The target is a DUF6894 family protein from Methylobacterium sp. C25.

Target sequence: MQENIVTSRYYFDVEKNGEIVRDECGVEAGNVSEIIEQAKLGLEELRETLKLGGSEGWTLVVRDDRNTKLLRLSM

Starting nanobody, numbered sequentially along the chain: QVQLVESGGGLVQAGGTLKLSCAASGSTSSIYQMAWYRQAPGKQRELVASIRVFGHTGYADSVKGRFTISKDNAENTLYLRMNSLKPEDTAVYYCKADTISSEGHEEYWGQGTQVTVSS

Computed backbone of the complex, before any changes:
């Protein structure tokens, strides 16, 4: 079975009501599903940490290098 | 509020190594990402390397393979190890932190540390 390779750079922005903190470097990966899975898992750890910092109401947005939004997760 | 203090800059010969440090204090649990920027005389400030919550790192093409960004979360200290230094790496290096909270996004900058690479 041929590997499904997506050679692309992915960006992890955070947004709240029009305010956007853009990820200017991004992360390269060959597998979109891996990036989405890591975002979901990482966000659960992050919610506990950022609750202490008061991050309520922010959204994690994963996008590709064409600015297509792939995933949005509330913090 | 977050305070950032850089150190580790200096004069070094081409091919040499330096390690920059940036100590963060204050409301550090709100930090979403940290980065090193640099500014040479007469040039715009440019991103050198960044590190995000999740541990993802990114580098400018001009420093890939030579520079390594890392963070010690227990000490809230950001590092930049610079190997194989070149005269074009000469600049003031700045530490930046981005925070997110219910009050919004804030940027914090250190005062900078000078790196000078002689040929």
């Amino acid at each position: 079975m041929q590997e499904n390779i997506v050679t692309s750079r992915y960006y992890f922005d955070v947004e709240k009501n029009g305010e956007i903190v853009r990820d200017e470097c991004g992360v390269e990966a060959g597998n979109v599903s891996e990036i989405i899975e890591q975002a979901k898992l990482g966000l659960e750890e992050l919610r506990e940490t950022l609750k202490l910092g008061g991050s309520e109401g922010w959204t994690l947005v994963v996008r590709d290098d064409r600015n297509t939004k792939l995933l949005r997760l509330s913090m | 509020q977050v305070q950032l203090v850089e150190s580790g800059g200096g004069l070094v010969q081409a091919g040499g190594t330096l390690k920059l440090s940036c100590a963060a204090s204050g409301s550090t649990s709100s930090i979403y990402q940290m980065a090193w920027y640099r500014q040479a005389p007469g040039k715009q400030r440019e991103l050198v390397a960044s590190i995000r919550v999740f541990g993802h790192t990114g580098y400018a093409d001009s420093v890939k393979g030579r520079f390594t960004i890392s963070k010690d979360n227990a000490e809230n200290t950001l590092y930049l190890r610079m190997n194989s230094l070149k005269p074009e790496d000469t600049a003031v290096y700045y530490c930046k932190a981005d925070t997110i909270s219910s009050e919004g996004h804030e940027e914090y900058w250190g005062q900078g540390t000078q790196v000078t690479v002689s040929s």

All structures and binding outcomes here are computed predictions, not laboratory measurements.

## Variant 1

Q: What does G58->I do in the binder's CDR2?

A: It is predicted to destabilize the complex severely. The glycine only grazes target C25, and with isoleucine the nanobody can no longer be placed reliably. A bulky, branched side chain may lack room here.

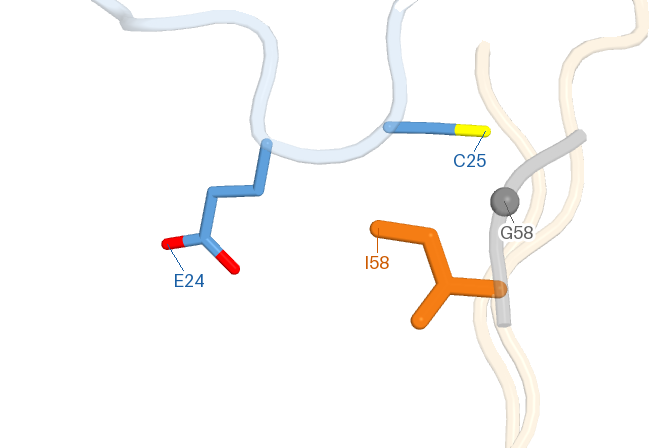
G58->I near target E24 and C25, with the old residue gray, the new one orange and the target's residues blue. Throughout, dashed lines are the polar contacts of just the one model drawn; the text follows the consensus of the predictions, so the two can differ.

## Variant 2

Q: How does G58->E fare at the same position?

A: It comes out behind in the prediction. Glutamate forms a salt bridge with target R9 and rests against target C25, but the binder's framework L47 loses its own contact with that cysteine. The new charge pair apparently does not repay the disturbance.

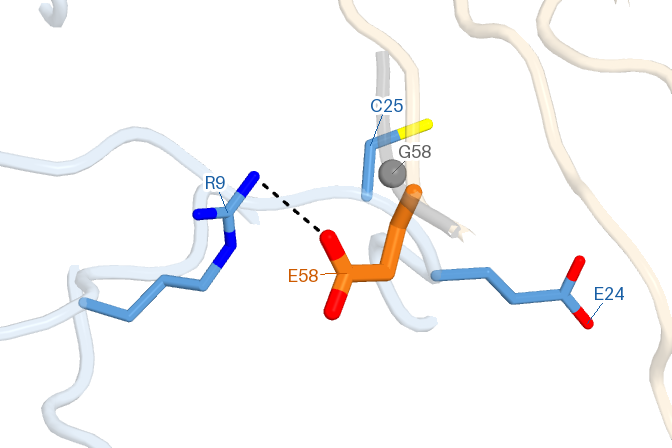
G58->E beside target R9, E24 and C25.

## Variant 3

Q: What about T57->I/G104->A, in CDR2 and CDR3?

A: Predicted affinity falls. Position 57 gives up a faint contact with target G26, and position 104 one with target E19. Binder S102 and H105 also lose backbone hydrogen bonds, suggesting that CDR3 sits less well.

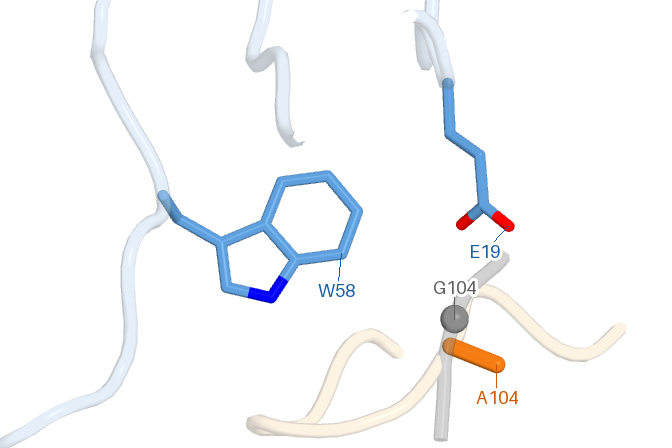
G104->A with target E19 and W58.

## Variant 4

Q: What happens with two tyrosines in CDR2, S50->Y/H56->Y?

A: Predicted affinity is about the same, so the starting design remains the parent. Both tyrosines hydrogen-bond to target D23 and nearby backbone. However, target F12 loses its packing with binder position 56 and its backbone hydrogen bond with binder Y32, so gains and losses may cancel.

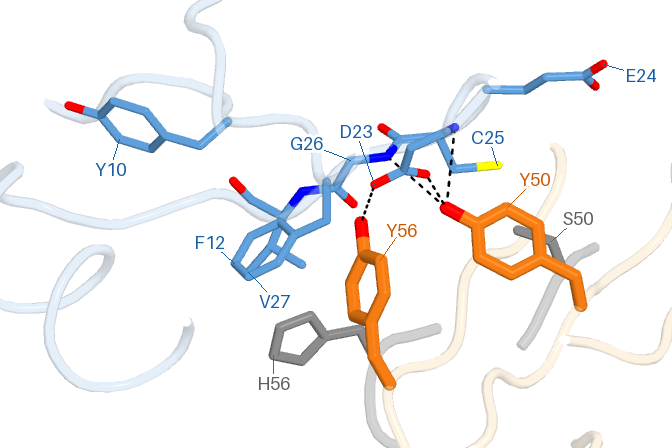
S50->Y/H56->Y among target Y10, F12 and D23 through V27.

## Variant 5

Q: Does exchanging positive side chains in CDR2, R52->K, matter?

A: The predicted effect is positive, and this becomes the parent. Lysine keeps arginine's packing and salt bridge with target D23, so the local contacts do not explain the gain. It may come from CDR1, where binder S29 and S30 now meet target L52 and G53, though CDR3 sheds some contacts.

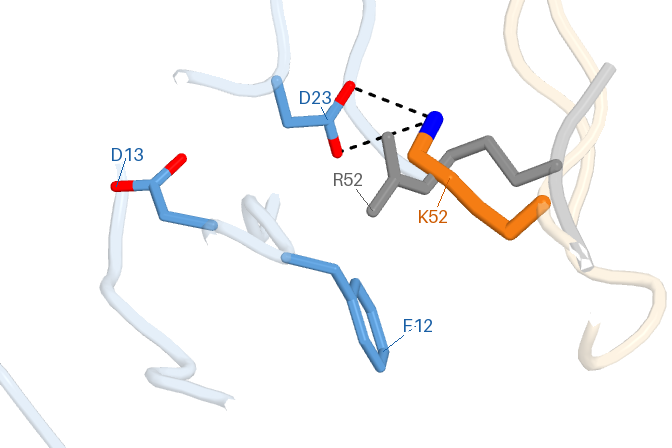
R52->K near target F12, D13 and D23.

## Variant 6

Q: How does the new parent take Y32->E/I100->F, in CDR1 and CDR3?

A: The pair is computed to be highly unfavorable. Both original residues lean on target V14, with binder I100 also reaching target S55, W58 and M75, whereas the variant has no dependable binding geometry. Either charge beside this nonpolar patch or a rigid ring within it could be responsible.

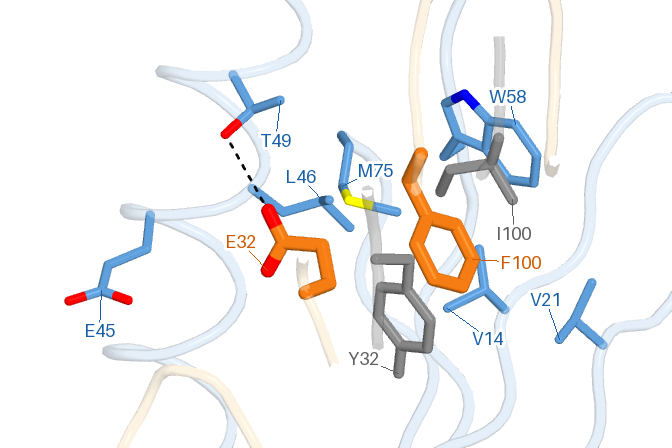
Y32->E/I100->F with target residues including V14, L46, W58 and M75.

## Variant 7

Q: What follows from replacing two loop glycines, G58->S/G104->L?

A: Predicted affinity falls sharply. In the parent, G58 brushes target C25 and G26, and G104 brushes target E19 and W58. The variant's placement is too uncertain to interpret, though glycine's small size or flexibility may matter at either site.

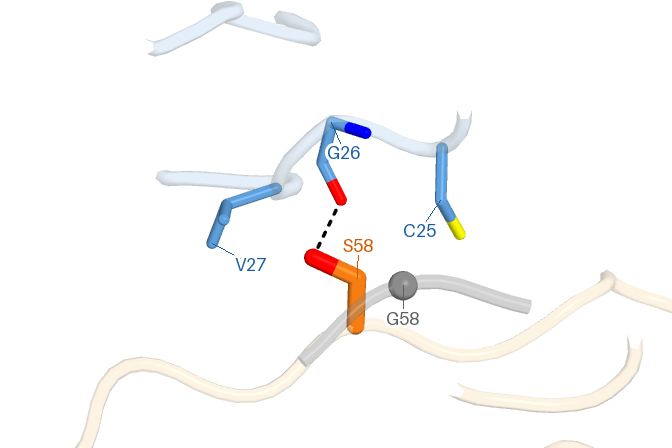
G58->S beside target C25, G26 and V27.

## Variant 8

Q: What is the effect of Y32->N/S101->P, in CDR1 and CDR3?

A: The variant comes out far behind in the prediction, with no trustworthy bound arrangement. Asparagine lacks the ring that covered target V14. Proline restricts the backbone and has no amide hydrogen, which could disrupt binder S101's backbone hydrogen bond to target W58.

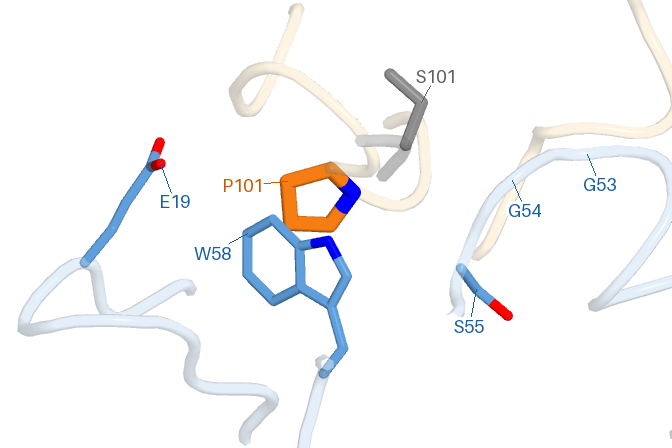
S101->P laid onto the parent's pose, near target E19, G53, G54, S55 and W58.

## Variant 9

Q: How do the neighboring CDR2 substitutions G58->T/Y59->S perform?

A: Their predicted effect is strongly negative. Threonine settles against target C25, while serine loses the tyrosine's light contact with target R9 and C25. CDR1 also releases target L52 and G53. Threonine branches like isoleucine and may fit similarly poorly, but the missing ring could matter too.

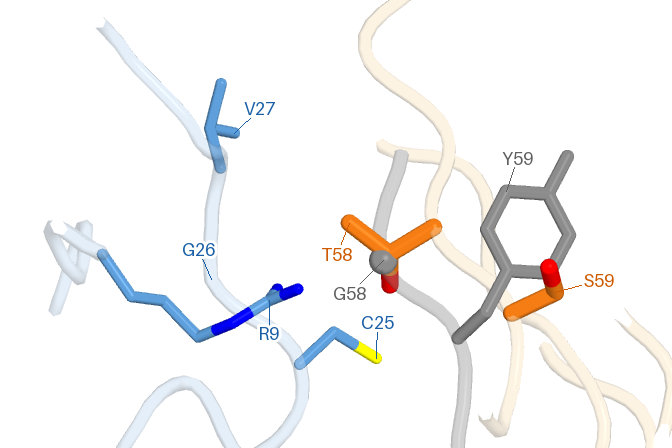
G58->T/Y59->S with target R9, C25, G26 and V27.

## Variant 10

Q: What if CDR3 receives two glycines, S101->G/S102->G?

A: This is computed to be unfavorable. Position 101 keeps its backbone hydrogen bond to target W58, while position 102 switches from target G54 to K16. The nanobody shifts, trading one set of CDR1 contacts for another. A more flexible loop may cost more to hold in place.

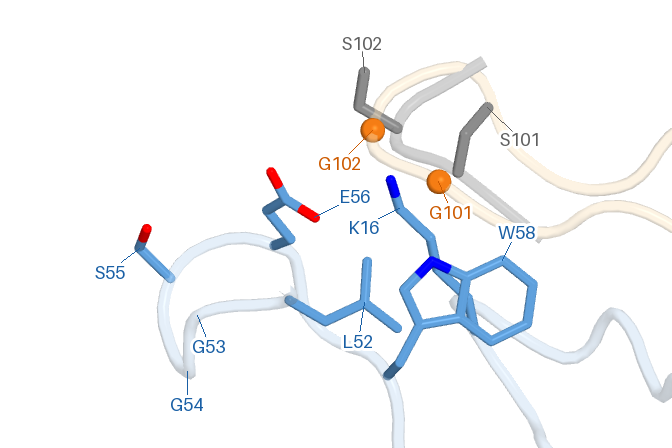
S101->G/S102->G near target residues including K16, G54 and W58.

## Variant 11

Q: Where does S50->V/G104->N, in CDR2 and CDR3, land?

A: It comes out behind the parent in the prediction. Valine makes fuller contact with target C25, and asparagine, like glycine, only skims target E19 and W58. Those contacts do not explain the decline, though binder S29 and S30 again let go of the target.

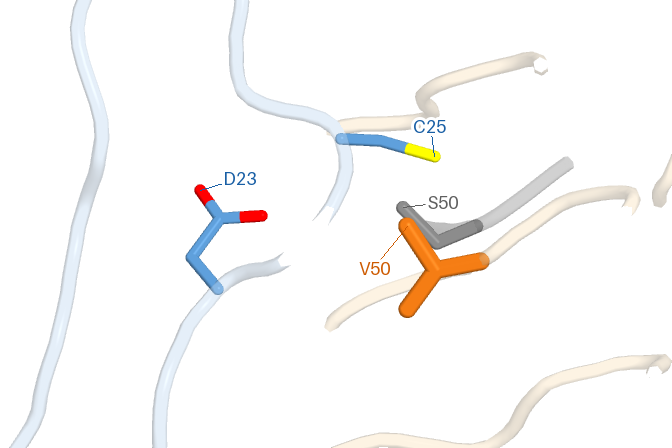
S50->V beside target D23 and C25.

## Variant 12

Q: What comes of G58->A/H105->Y, in the same two loops?

A: The predicted effect is roughly neutral, and the parent stays. Alanine touches target C25 and G26 as lightly as glycine does. Tyrosine retains histidine's packing against target V21 but not its backbone hydrogen bond to target E19, which therefore seems dispensable here.

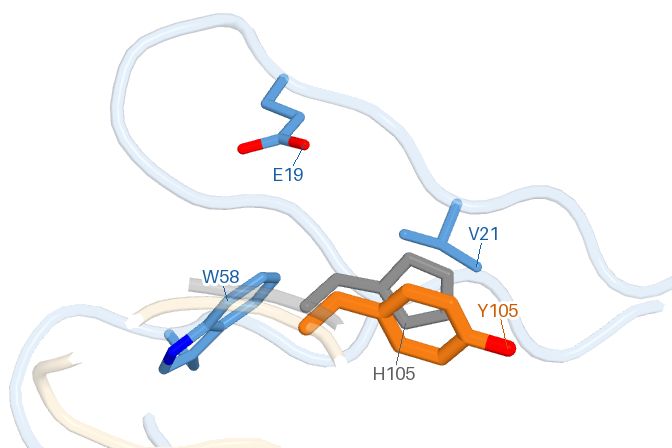
H105->Y with target E19, V21 and W58.

## Variant 13

Q: And valine with a different CDR3 partner, S50->V/I100->M?

A: Predicted affinity falls steeply. Valine again meets target C25. Methionine keeps target V14, W58 and M75 and trades S55 for L50 and L52, while binder S29 and S30 detach. The larger drop than in variant 11 hints that a long, flexible side chain suits position 100 poorly, despite its reach.

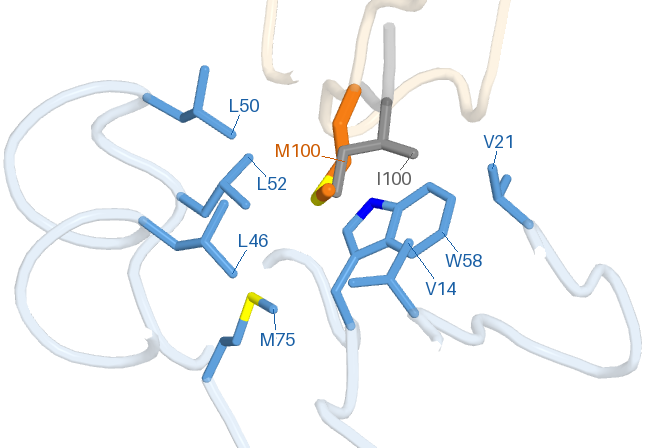
I100->M among target residues including V14, L50, L52, W58 and M75.

## Variant 14

Q: What do shorter side chains, K52->N/I100->V, do in CDR2 and CDR3?

A: They are predicted to stabilize the complex greatly, and both are carried forward. Asparagine replaces the salt bridge to target D23 with a hydrogen bond and lies against target C25. Valine contacts a smaller patch, target L52 and W58. The nanobody repositions, bringing its Y32 against target V21 and L46 and its Q33 to the backbone of target R22. This new seating may explain the gain, but neither substitution can be credited alone.

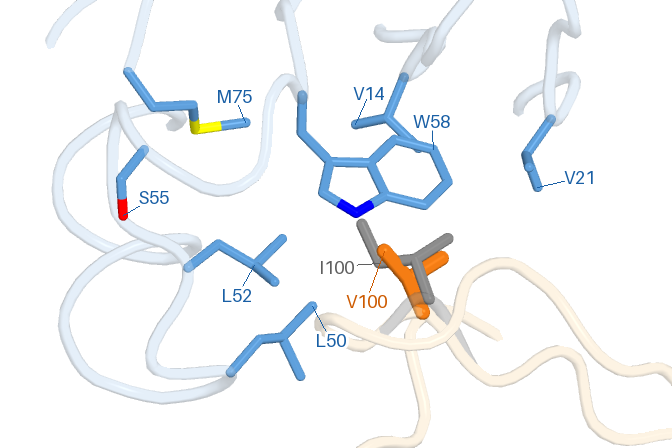
I100->V with target residues including V14, L52, W58 and M75.

## Variant 15

Q: How does this parent respond to F54->L/S101->I, in CDR2 and CDR3?

A: The pair is computed to be very unfavorable. Leucine still reaches target F12, G42 and L46 but loses E45, and position 101 keeps its backbone hydrogen bond to target W58. Binder V100 slips off target L52. Leucine may fill the hydrophobic site less well than a ring, although these modest changes do not fully explain the drop.

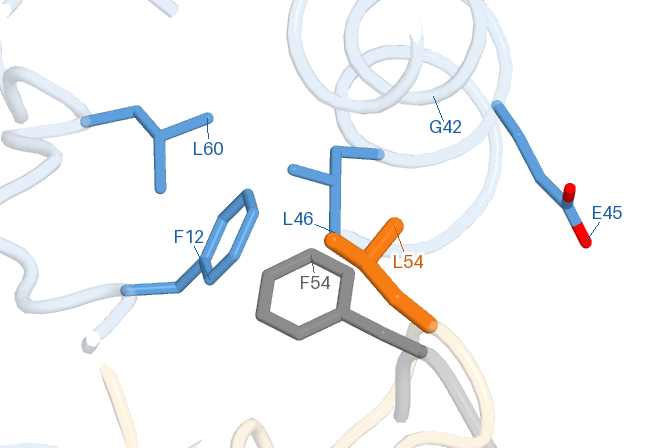
F54->L against target F12, G42, E45, L46 and L60.

## Variant 16

Q: What does G58->S/G104->E do at the two loop glycines?

A: Predicted affinity hardly moves, and the parent is kept. Serine rests on target C25, while glutamate only grazes target W58. Serine also appeared in variant 7, so that large loss probably depended on the accompanying leucine or the earlier parent.

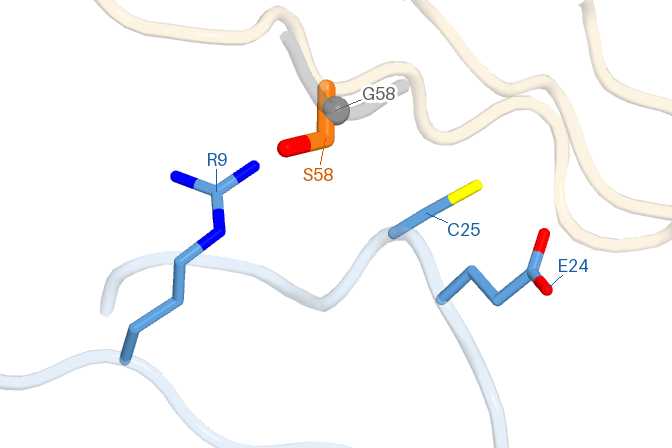
G58->S near target R9, E24 and C25.

## Variant 17

Q: What results from Q33->E/V100->I, in CDR1 and CDR3?

A: Predicted affinity rises, and both substitutions are kept. Isoleucine regains target V14 and M75 while holding L52 and W58. Glutamate keeps the hydrogen bond to target E24's backbone, loses the one to R22, and nestles against target D23 and C25. Its charge sits close to that of target D23, normally a penalty, so fuller packing may outweigh the repulsion. The two contributions cannot be separated.

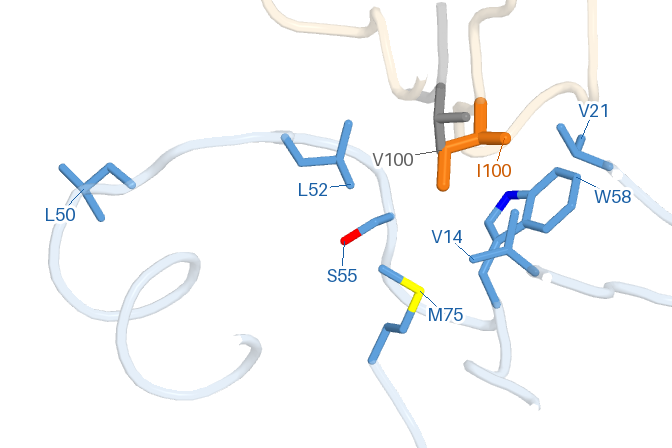
V100->I among target residues including V14, L52, W58 and M75.

## What the target wants

Variant 17 is the best design overall and comes out far ahead of the start in the prediction. With isoleucine restored at position 100, its net substitutions are just Q33->E/R52->N.

Final sequence: QVQLVESGGGLVQAGGTLKLSCAASGSTSSIYEMAWYRQAPGKQRELVASINVFGHTGYADSVKGRFTISKDNAENTLYLRMNSLKPEDTAVYYCKADTISSEGHEEYWGQGTQVTVSS

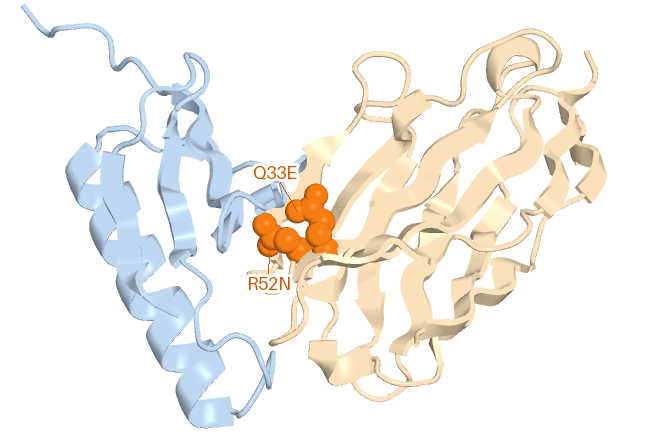
The final complex, with the target pale blue, the binder pale orange and the side chains from Q33->E/R52->N as orange spheres.

The predictions favor two hydrophobic anchors on the binder. Aromatic F54 fits among target F12, G42, L43, L46 and L60, supported by binder V53 and H56. A branched aliphatic residue at position 100 covers target L52 and W58, with isoleucine also reaching target V14 and M75. Binder Y32 adds a ring over target V14 and a hydrogen bond to the backbone of target F12.

At the target's acidic D23 and E24 loop, the predictions favor compact hydrogen-bonding partners, and a positive charge is not required. Binder N52 engages target D23, while binder E33 and S50 hold the backbone of target E24. In CDR3, the backbone of binder S101, S102 and H105 bonds to target W58, K16, G54 and E19.

Binder position 58 is best kept small: glycine, or in some settings alanine or serine, and not isoleucine, glutamate or probably threonine. The predictions also discourage replacing binder Y32 or F54, putting phenylalanine or methionine at 100 or valine at 50, and altering S101 and S102, although those warnings all rest on paired substitutions.